# Reshaping a minibinder for a helical repeat protein from Asteroideae

The target was a protein of the tetratricopeptide-like helical domain superfamily from Asteroideae, and its sequence here may represent a single domain.

Target sequence: MNGCLPNSFTYNIIVRELLKKNECGEAEIFLEEMINRGFMPDHATFENLLVRIPNVGKDSRLRTIVLKLTSVERKDGGMPNITSPC

The starting design was a helical minibinder of 94 residues: SNDERYDRILRRYPSPESFLAFAEGVDSLLFLLGMFSHVFNQRARVRRRLRRLGGSDSPEARRLRERYEFLGETMRILARRIEEVLEEMAAAAA

Computed backbone of the complex, before any changes:
Amino acid sequence: MNGCLPNSFTYNIIVRELLKKNECGEAEIFLEEMINRGFMPDHATFENLLVRIPNVGKDSRLRTIVLKLTSVERKDGGMPNITSPC
Amino acid sequence: SNDERYDRILRRYPSPESFLAFAEGVDSLLFLLGMFSHVFNQRARVRRRLRRLGGSDSPEARRLRERYEFLGETMRILARRIEEVLEEMAAAAA
């Protein structure tokens, strides 16, 4: 179909499948990519993230990922490029 | 399976108090993150509208800028609460 980067729906599928396979490091890479593209995870993706990624100690990996997800409000210019779908 | 998922949770949170704090934390985070995502998407729509108006100073542009700022403040409040819930969950697991 195209050589473009994934859309929001596709990112959610990829991240959930990686989390189900316990490939949390790779899931984190795609989560960061989707956030940088201006997409937020859907409810099912958040649920898998919260249950499957370890949350121990004050510097937990879950805390780091969730805080990165919610830091996008500081970057006003982070909208996806609508005129270039890739 | 459901059994495997529950077993992982129980191993990680072995006391009843820590398990309940985790479960309550997950419920709170799901609600807050859902609201954050919804507000984020609303704000993105307002930003696109403002860009089409090209920086004009019309009454419509002023209302949209006010809404943009309101949605941004809402996101900051949600992000602070999310961080607090994460801290509460971490303290309960310690």

The site combined hydrophobic target residues, including M40, F46, L50, V66 and L67, with charged ones such as E47, R63 and E73. The binder met it mainly through helices 3 and 4, with some contact from helix 1. All structures and binding effects described here were computed, and none was measured in a laboratory.

Each variant was made from, and compared with, the working design, meaning the best one up to that point.

## Y68W

Y68W, in binder helix 4, was predicted to be harmless. The tyrosine had no steady target contact, whereas tryptophan lay against target G78, M79 and P80, and binder R47 gained a salt bridge to target D76. A broad ring suits such a loop surface, but the added contacts brought no clear advantage, and the starting design was retained.

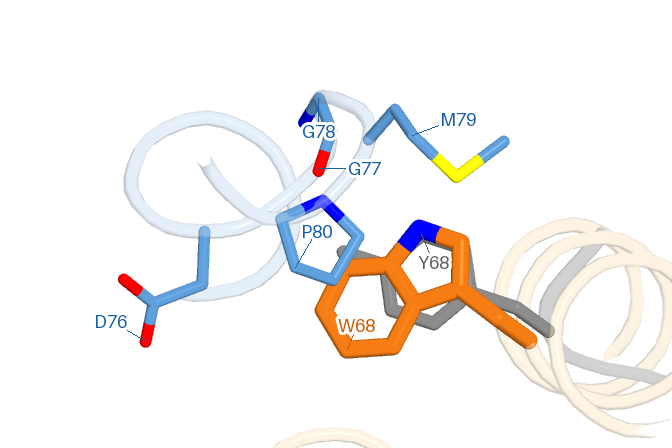
Y68W beside target residues D76 to P80, with the old side chain gray, the new one orange and target residues blue, as in all the close-ups. Each close-up shows one of several predicted models, with close polar atoms joined by dashes; a bond that most other predictions lack is treated as absent in the text.

## L29Q

The L29Q variant ranked better and became the working design. Glutamine, in helix 3, rested on target L50 just as leucine had, but the pose shifted. Binder S37 gained a hydrogen bond to the backbone of target P41, and binder R8 no longer sat close to the similarly charged target R52. The benefit may have come from this repositioning more than from glutamine itself.

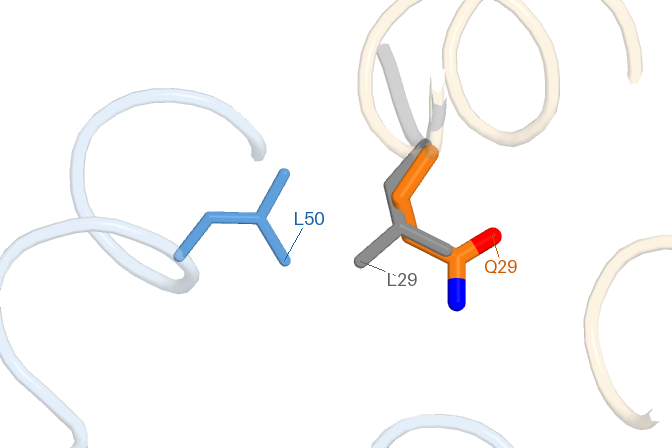
L29Q with target L50.

## V26R and G34L

Together, V26R and G34L were predicted to be helpful, and both were carried forward. Binder loop position 26 made no steady target contact before or after. In helix 3, G34 had only grazed target F46, while leucine reached both H43 and F46. Filling that space with a hydrophobic side chain was the likelier source of the gain, although the pair did not separate the two effects.

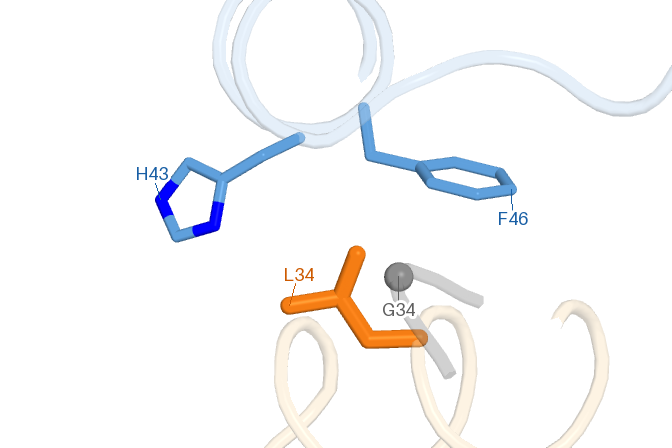
G34L with target H43 and F46.

## A79K

A79K left the ranking about level and was not adopted. Alanine and lysine both packed against target T70 from helix 4, and binder I82 also came into contact with that threonine. Lysine's flexible chain probably let it fit while keeping its charge in water.

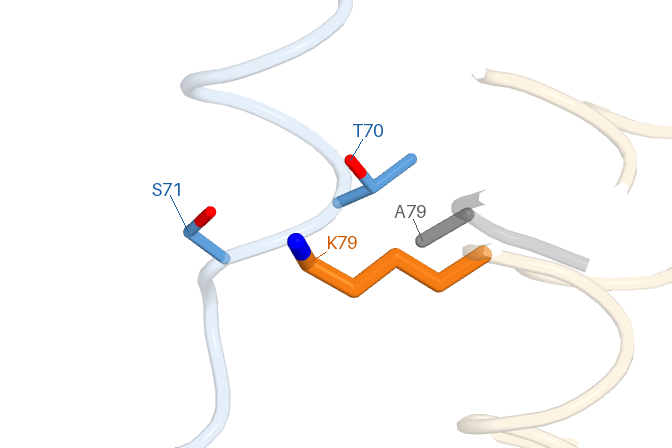
A79K near target T70 and S71.

## L34Q

With L34Q, the design was expected to be a weaker binder, so leucine stayed. Glutamine formed a hydrogen bond to target H43 but gave up leucine's contact with F46. Farther away, binder R47 and Y68 lost their links to target D76. This single substitution suggested that covering the aromatic F46 with a nonpolar side chain was worth more than a polar bond to its neighbour.

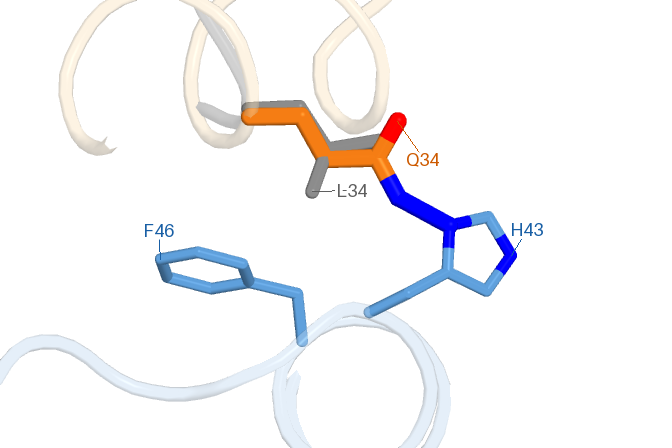
L34Q with target H43 and F46.

## Y68F

Y68F was predicted to be harmless, and the working design kept its tyrosine. By this stage binder Y68 had settled on the target loop, hydrogen bonding to D76 and the backbone of G78. Phenylalanine lacked the hydroxyl for those bonds but still lay against G78, M79 and P80. The ring apparently sufficed, consistent with the earlier tolerance of tryptophan.

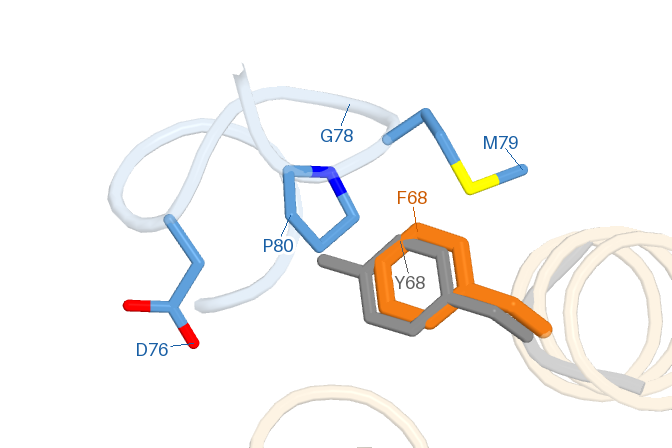
Y68F with target D76, G78, M79 and P80.

## F36D and R65E

The variant carrying F36D and R65E ranked far worse and was discarded. No reliable bound arrangement emerged for it. Previously, F36 in helix 3 had covered target M40, T70 and V72, and R65 in helix 4 had lain along target M79 and I82. Carboxylates are costly to bury against such largely nonpolar surfaces, so either substitution could have been responsible.

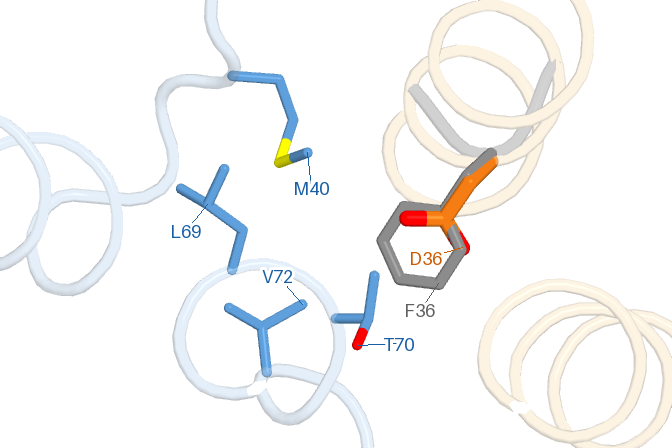
F36D near target M40, L69, T70 and V72, with the variant laid onto the earlier design's pose.

## L30K and A90R

L30K with A90R was predicted to be very harmful, and neither was kept. Binder L30 had spanned target F46, E47 and L50. Lysine formed a salt bridge with E47 but lost F46, and the pose shifted. Near the end of helix 4, R90 traded alanine's contact with target N55 for a place beside the positive R63. Lost hydrophobic packing and charge repulsion were both plausible causes.

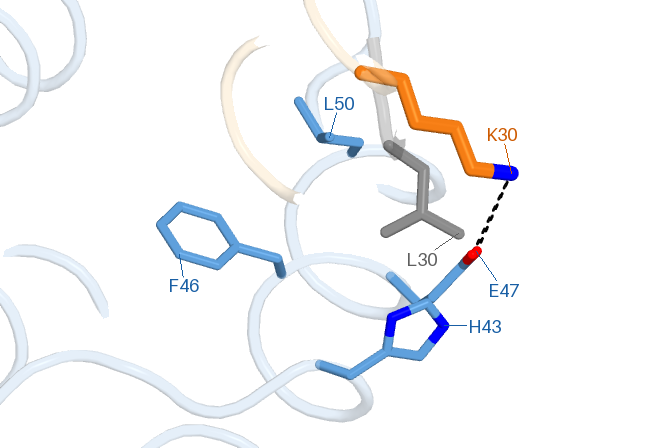
L30K with target H43, F46, E47 and L50.

## R47I and M75I

Combining R47I and M75I gave a variant that was far inferior by the score, and it was dropped. In helix 3, R47 had paired with target D76 and leaned on P80. In helix 4, M75 had touched target E73. Neither isoleucine held a steady contact, probably because this short, branched side chain lacked the reach, and at position 47 the charge as well. The loss could not be assigned to one position.

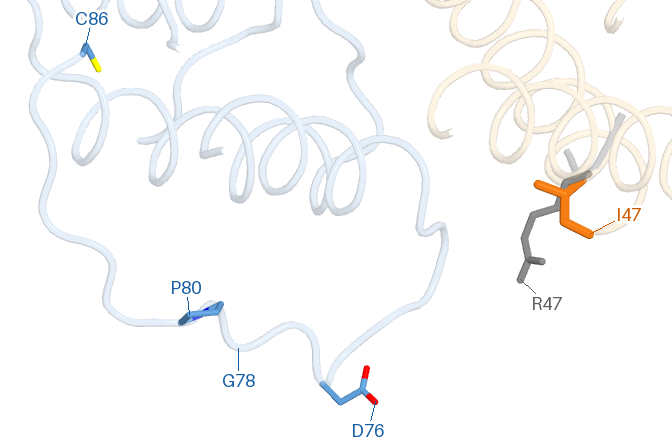
R47I with target D76, G78, P80 and C86.

## L34G and A90E

The pairing of L34G and A90E ranked worse, leaving the working design unchanged. Glycine lost the packing on target H43 and scarcely reached F46. Binder E90 gained a salt bridge to target R63, yet that did not rescue the variant. Given the L34Q result, removing the leucine was the more likely cause.

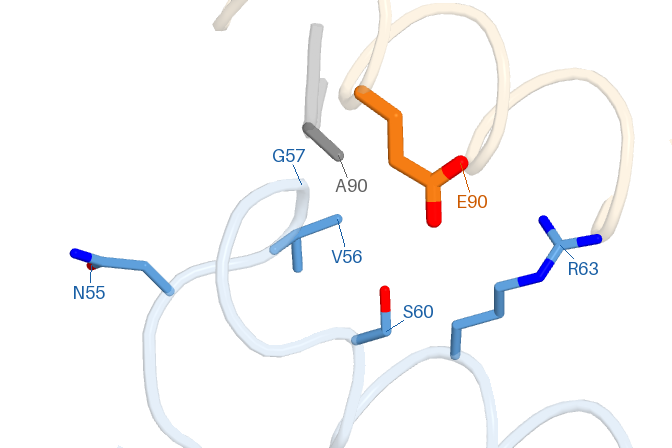
A90E near target N55, V56, G57, S60 and R63.

## L33M and S37M

L33M and S37M together were expected to make a much weaker binder and were rejected. Both methionines, in helix 3, touched more of the target. M33 kept F46 and exchanged L50 for V66, L69 and T70, while M37 added P41 and F46 to serine's contact with M40. However, binder Q29 lost target L50, and binder L34 lost target F46. The longer side chains may have crowded a patch that already fitted well.

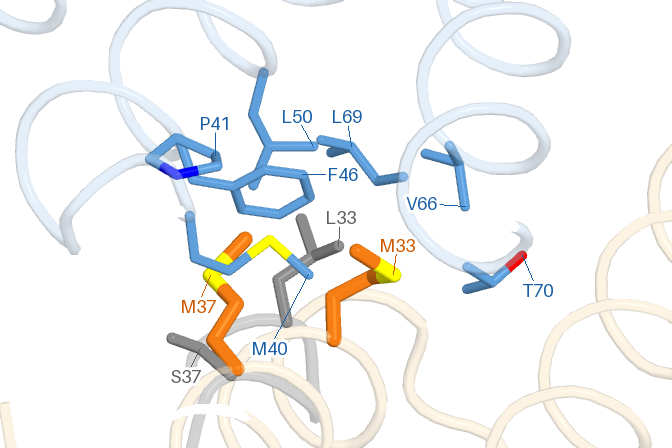
L33M and S37M among target M40, P41, F46, L50, V66, L69 and T70.

## G55Y and I82R

G55Y with I82R ranked far worse and was set aside. The variant could not be placed on the target with confidence. Binder G55, in a loop, had made no steady contact, and binder I82, in helix 4, had only brushed target V66 and T70. Tyrosine may have strained a turn that needed glycine's flexibility, or arginine may have pushed bulk and charge into a tight space.

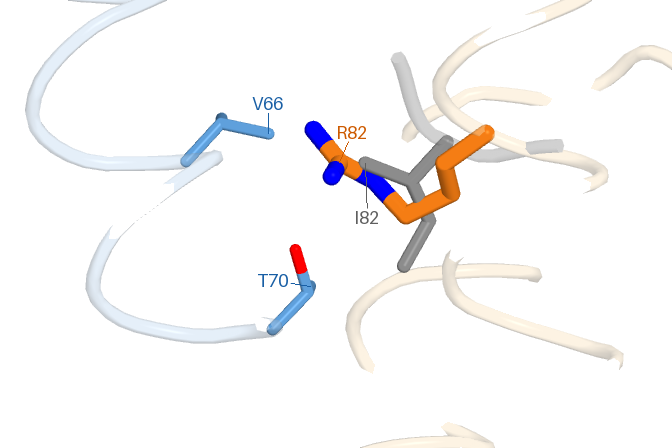
I82R near target V66 and T70.

## F36Y

F36Y was predicted to be harmless but offered no reason to replace the working design. Tyrosine preserved the packing on target M40 and T70 and added a hydrogen bond to the T70 backbone, while contact with V72 was lost. Keeping an aromatic ring here seemed to be enough, with no net benefit from the hydroxyl.

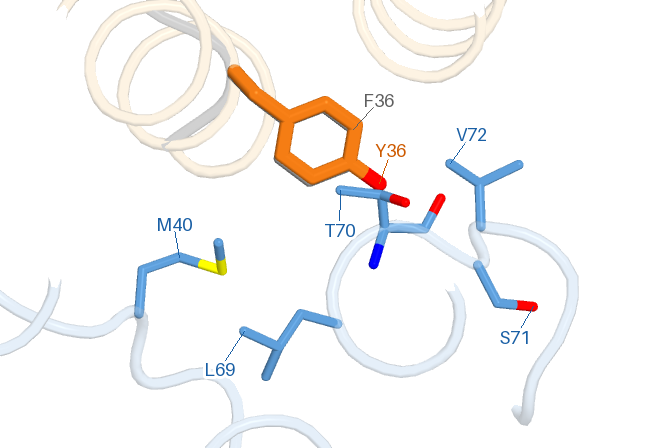
F36Y with target M40, L69, T70, S71 and V72.

## A79L

On its own, A79L was predicted to be severely harmful, and alanine was retained. Binder A79 had sat against target T70, but the leucine variant yielded no trustworthy complex. Since lysine had been tolerated, size alone was a poor explanation. Leucine's branched shape may have been unable to bend away from the target as lysine could.

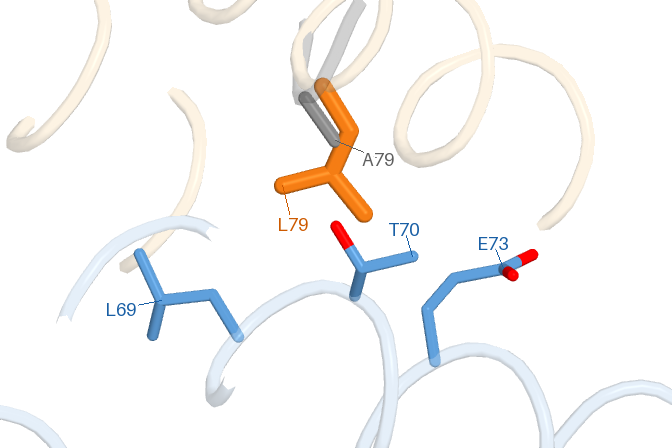
A79L near target L69, T70 and E73.

## Q29L and E87D

The variant with Q29L and E87D was superior by the score and became the working design. The restored leucine rested on target L50, as glutamine had. In helix 4, aspartate kept the salt bridge to target R63 without glutamate's additional packing, and binder I82 took over from A79 against target T70.

A shorter acid may have held the charge pair more snugly, but the contacts did not clearly explain the gain or divide the credit. Glutamine at binder position 29, helpful earlier, was evidently not essential in this setting.

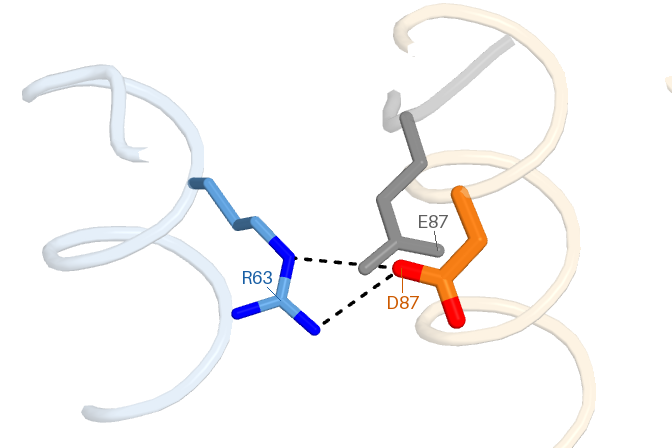
E87D with target R63.

## A79K and A90E

A79K combined with A90E ranked about the same, and neither was adopted. Lysine made fuller contact with target T70 than alanine had. Binder position 90, by now without a steady contact, reached target K58 and formed a salt bridge with R63. Meanwhile binder E83 lost its own bridge to R63, and binder I82 left T70, so the new interactions seemed merely to replace existing ones.

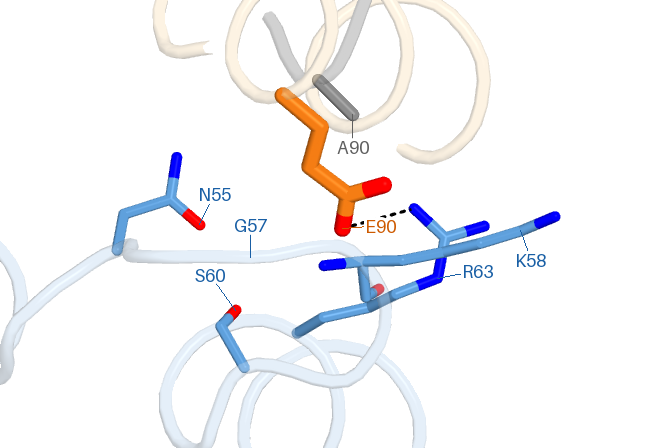
A90E near target N55, G57, K58, S60 and R63.

## S15T and R51E

S15T and R51E were predicted to be harmless as a pair and were not carried forward. Binder loop position 15 stayed clear of the target, and E51 in helix 3 only skimmed target P80, where arginine had made no steady contact. Even a charge reversal was tolerated, presumably because it lay at the rim.

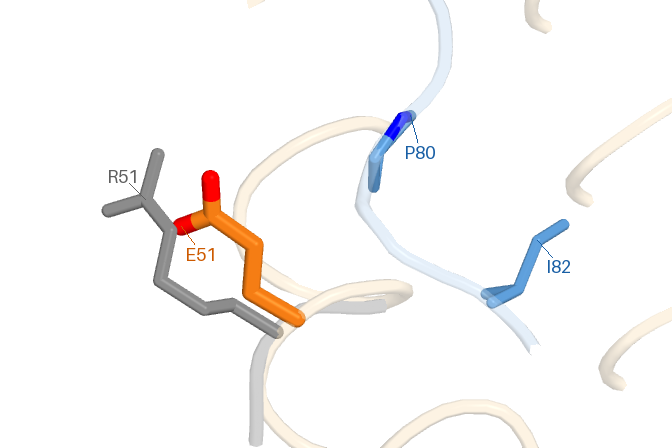
R51E near target P80 and I82.

## R12L and F22Y

R12L with F22Y ranked worse, so the working design stood. These positions, in helices 1 and 2, had no steady target contact before or after. Binder Y68 lost its hydrogen bond to the backbone of target G78, and binder E69 lost contact with target M79. The effect may have passed through the binder's own fold, but the contacts did not establish a cause.

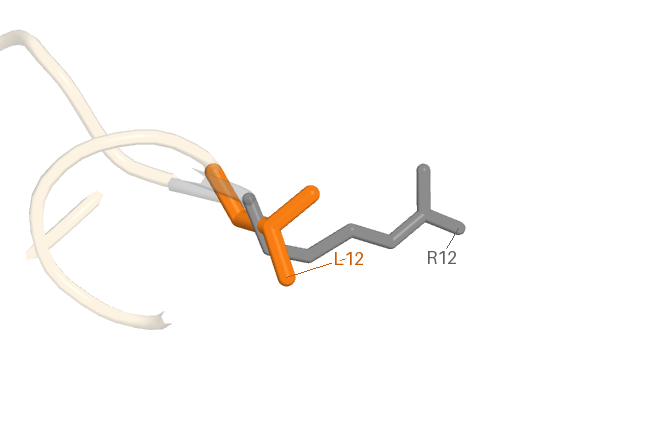
R12L, with no target residue close enough to be drawn.

## The best design

The best design came from the Q29L and E87D variant. It differed from the start by V26R, G34L and E87D, since position 29 had returned to leucine. It ranked far better than the starting design, and its interface was modelled with confidence.

Final sequence: SNDERYDRILRRYPSPESFLAFAEGRDSLLFLLLMFSHVFNQRARVRRRLRRLGGSDSPEARRLRERYEFLGETMRILARRIEEVLDEMAAAAA

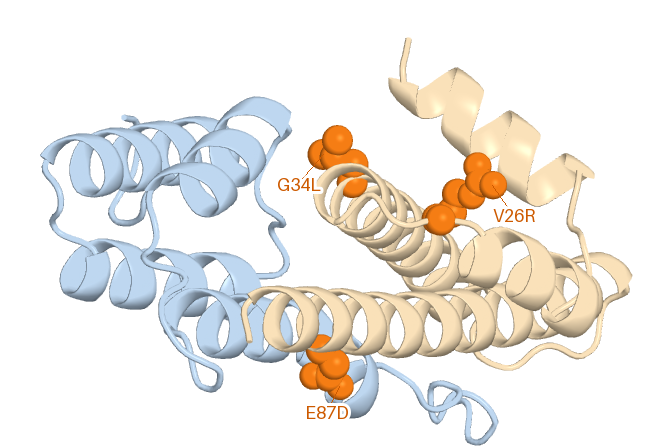
The whole final complex, with the target pale blue, the binder pale orange and the side chains that differ from the start shown as orange spheres.

## What this target wants from a binder

The predictions favored a well-fitted hydrophobic face on binder helix 3. Leucines at 30, 33 and 34 covered the target patch formed by H43, F46 and L50, with the clearest evidence for L34. Position 29 accepted leucine or glutamine. Phenylalanine or tyrosine at 36, with a small S37 and the ring of F40, met the region around target M40.

On helix 4, the predictions favored an aromatic ring at 68 against target M79 and P80, alanine or a flexible lysine at 79, and nonpolar I82 and L86 against target T70, V66 and L67. Complementary charges surrounded this packing: binder R47 with target D76, binder R76 with target E73, and binder E83 and D87 with target R63. Some of these contacts were never varied individually.

The clearest substitutions to avoid were glutamine at binder position 34 and leucine at 79. Paired variants also argued against glycine at 34, charges at 30, 36 or 82, methionines at 33 and 37, shortening R47 or M75, and a positive residue beside target R63. Extra hydrogen bonds and salt bridges brought no dependable predicted gain, especially when they displaced hydrophobic packing.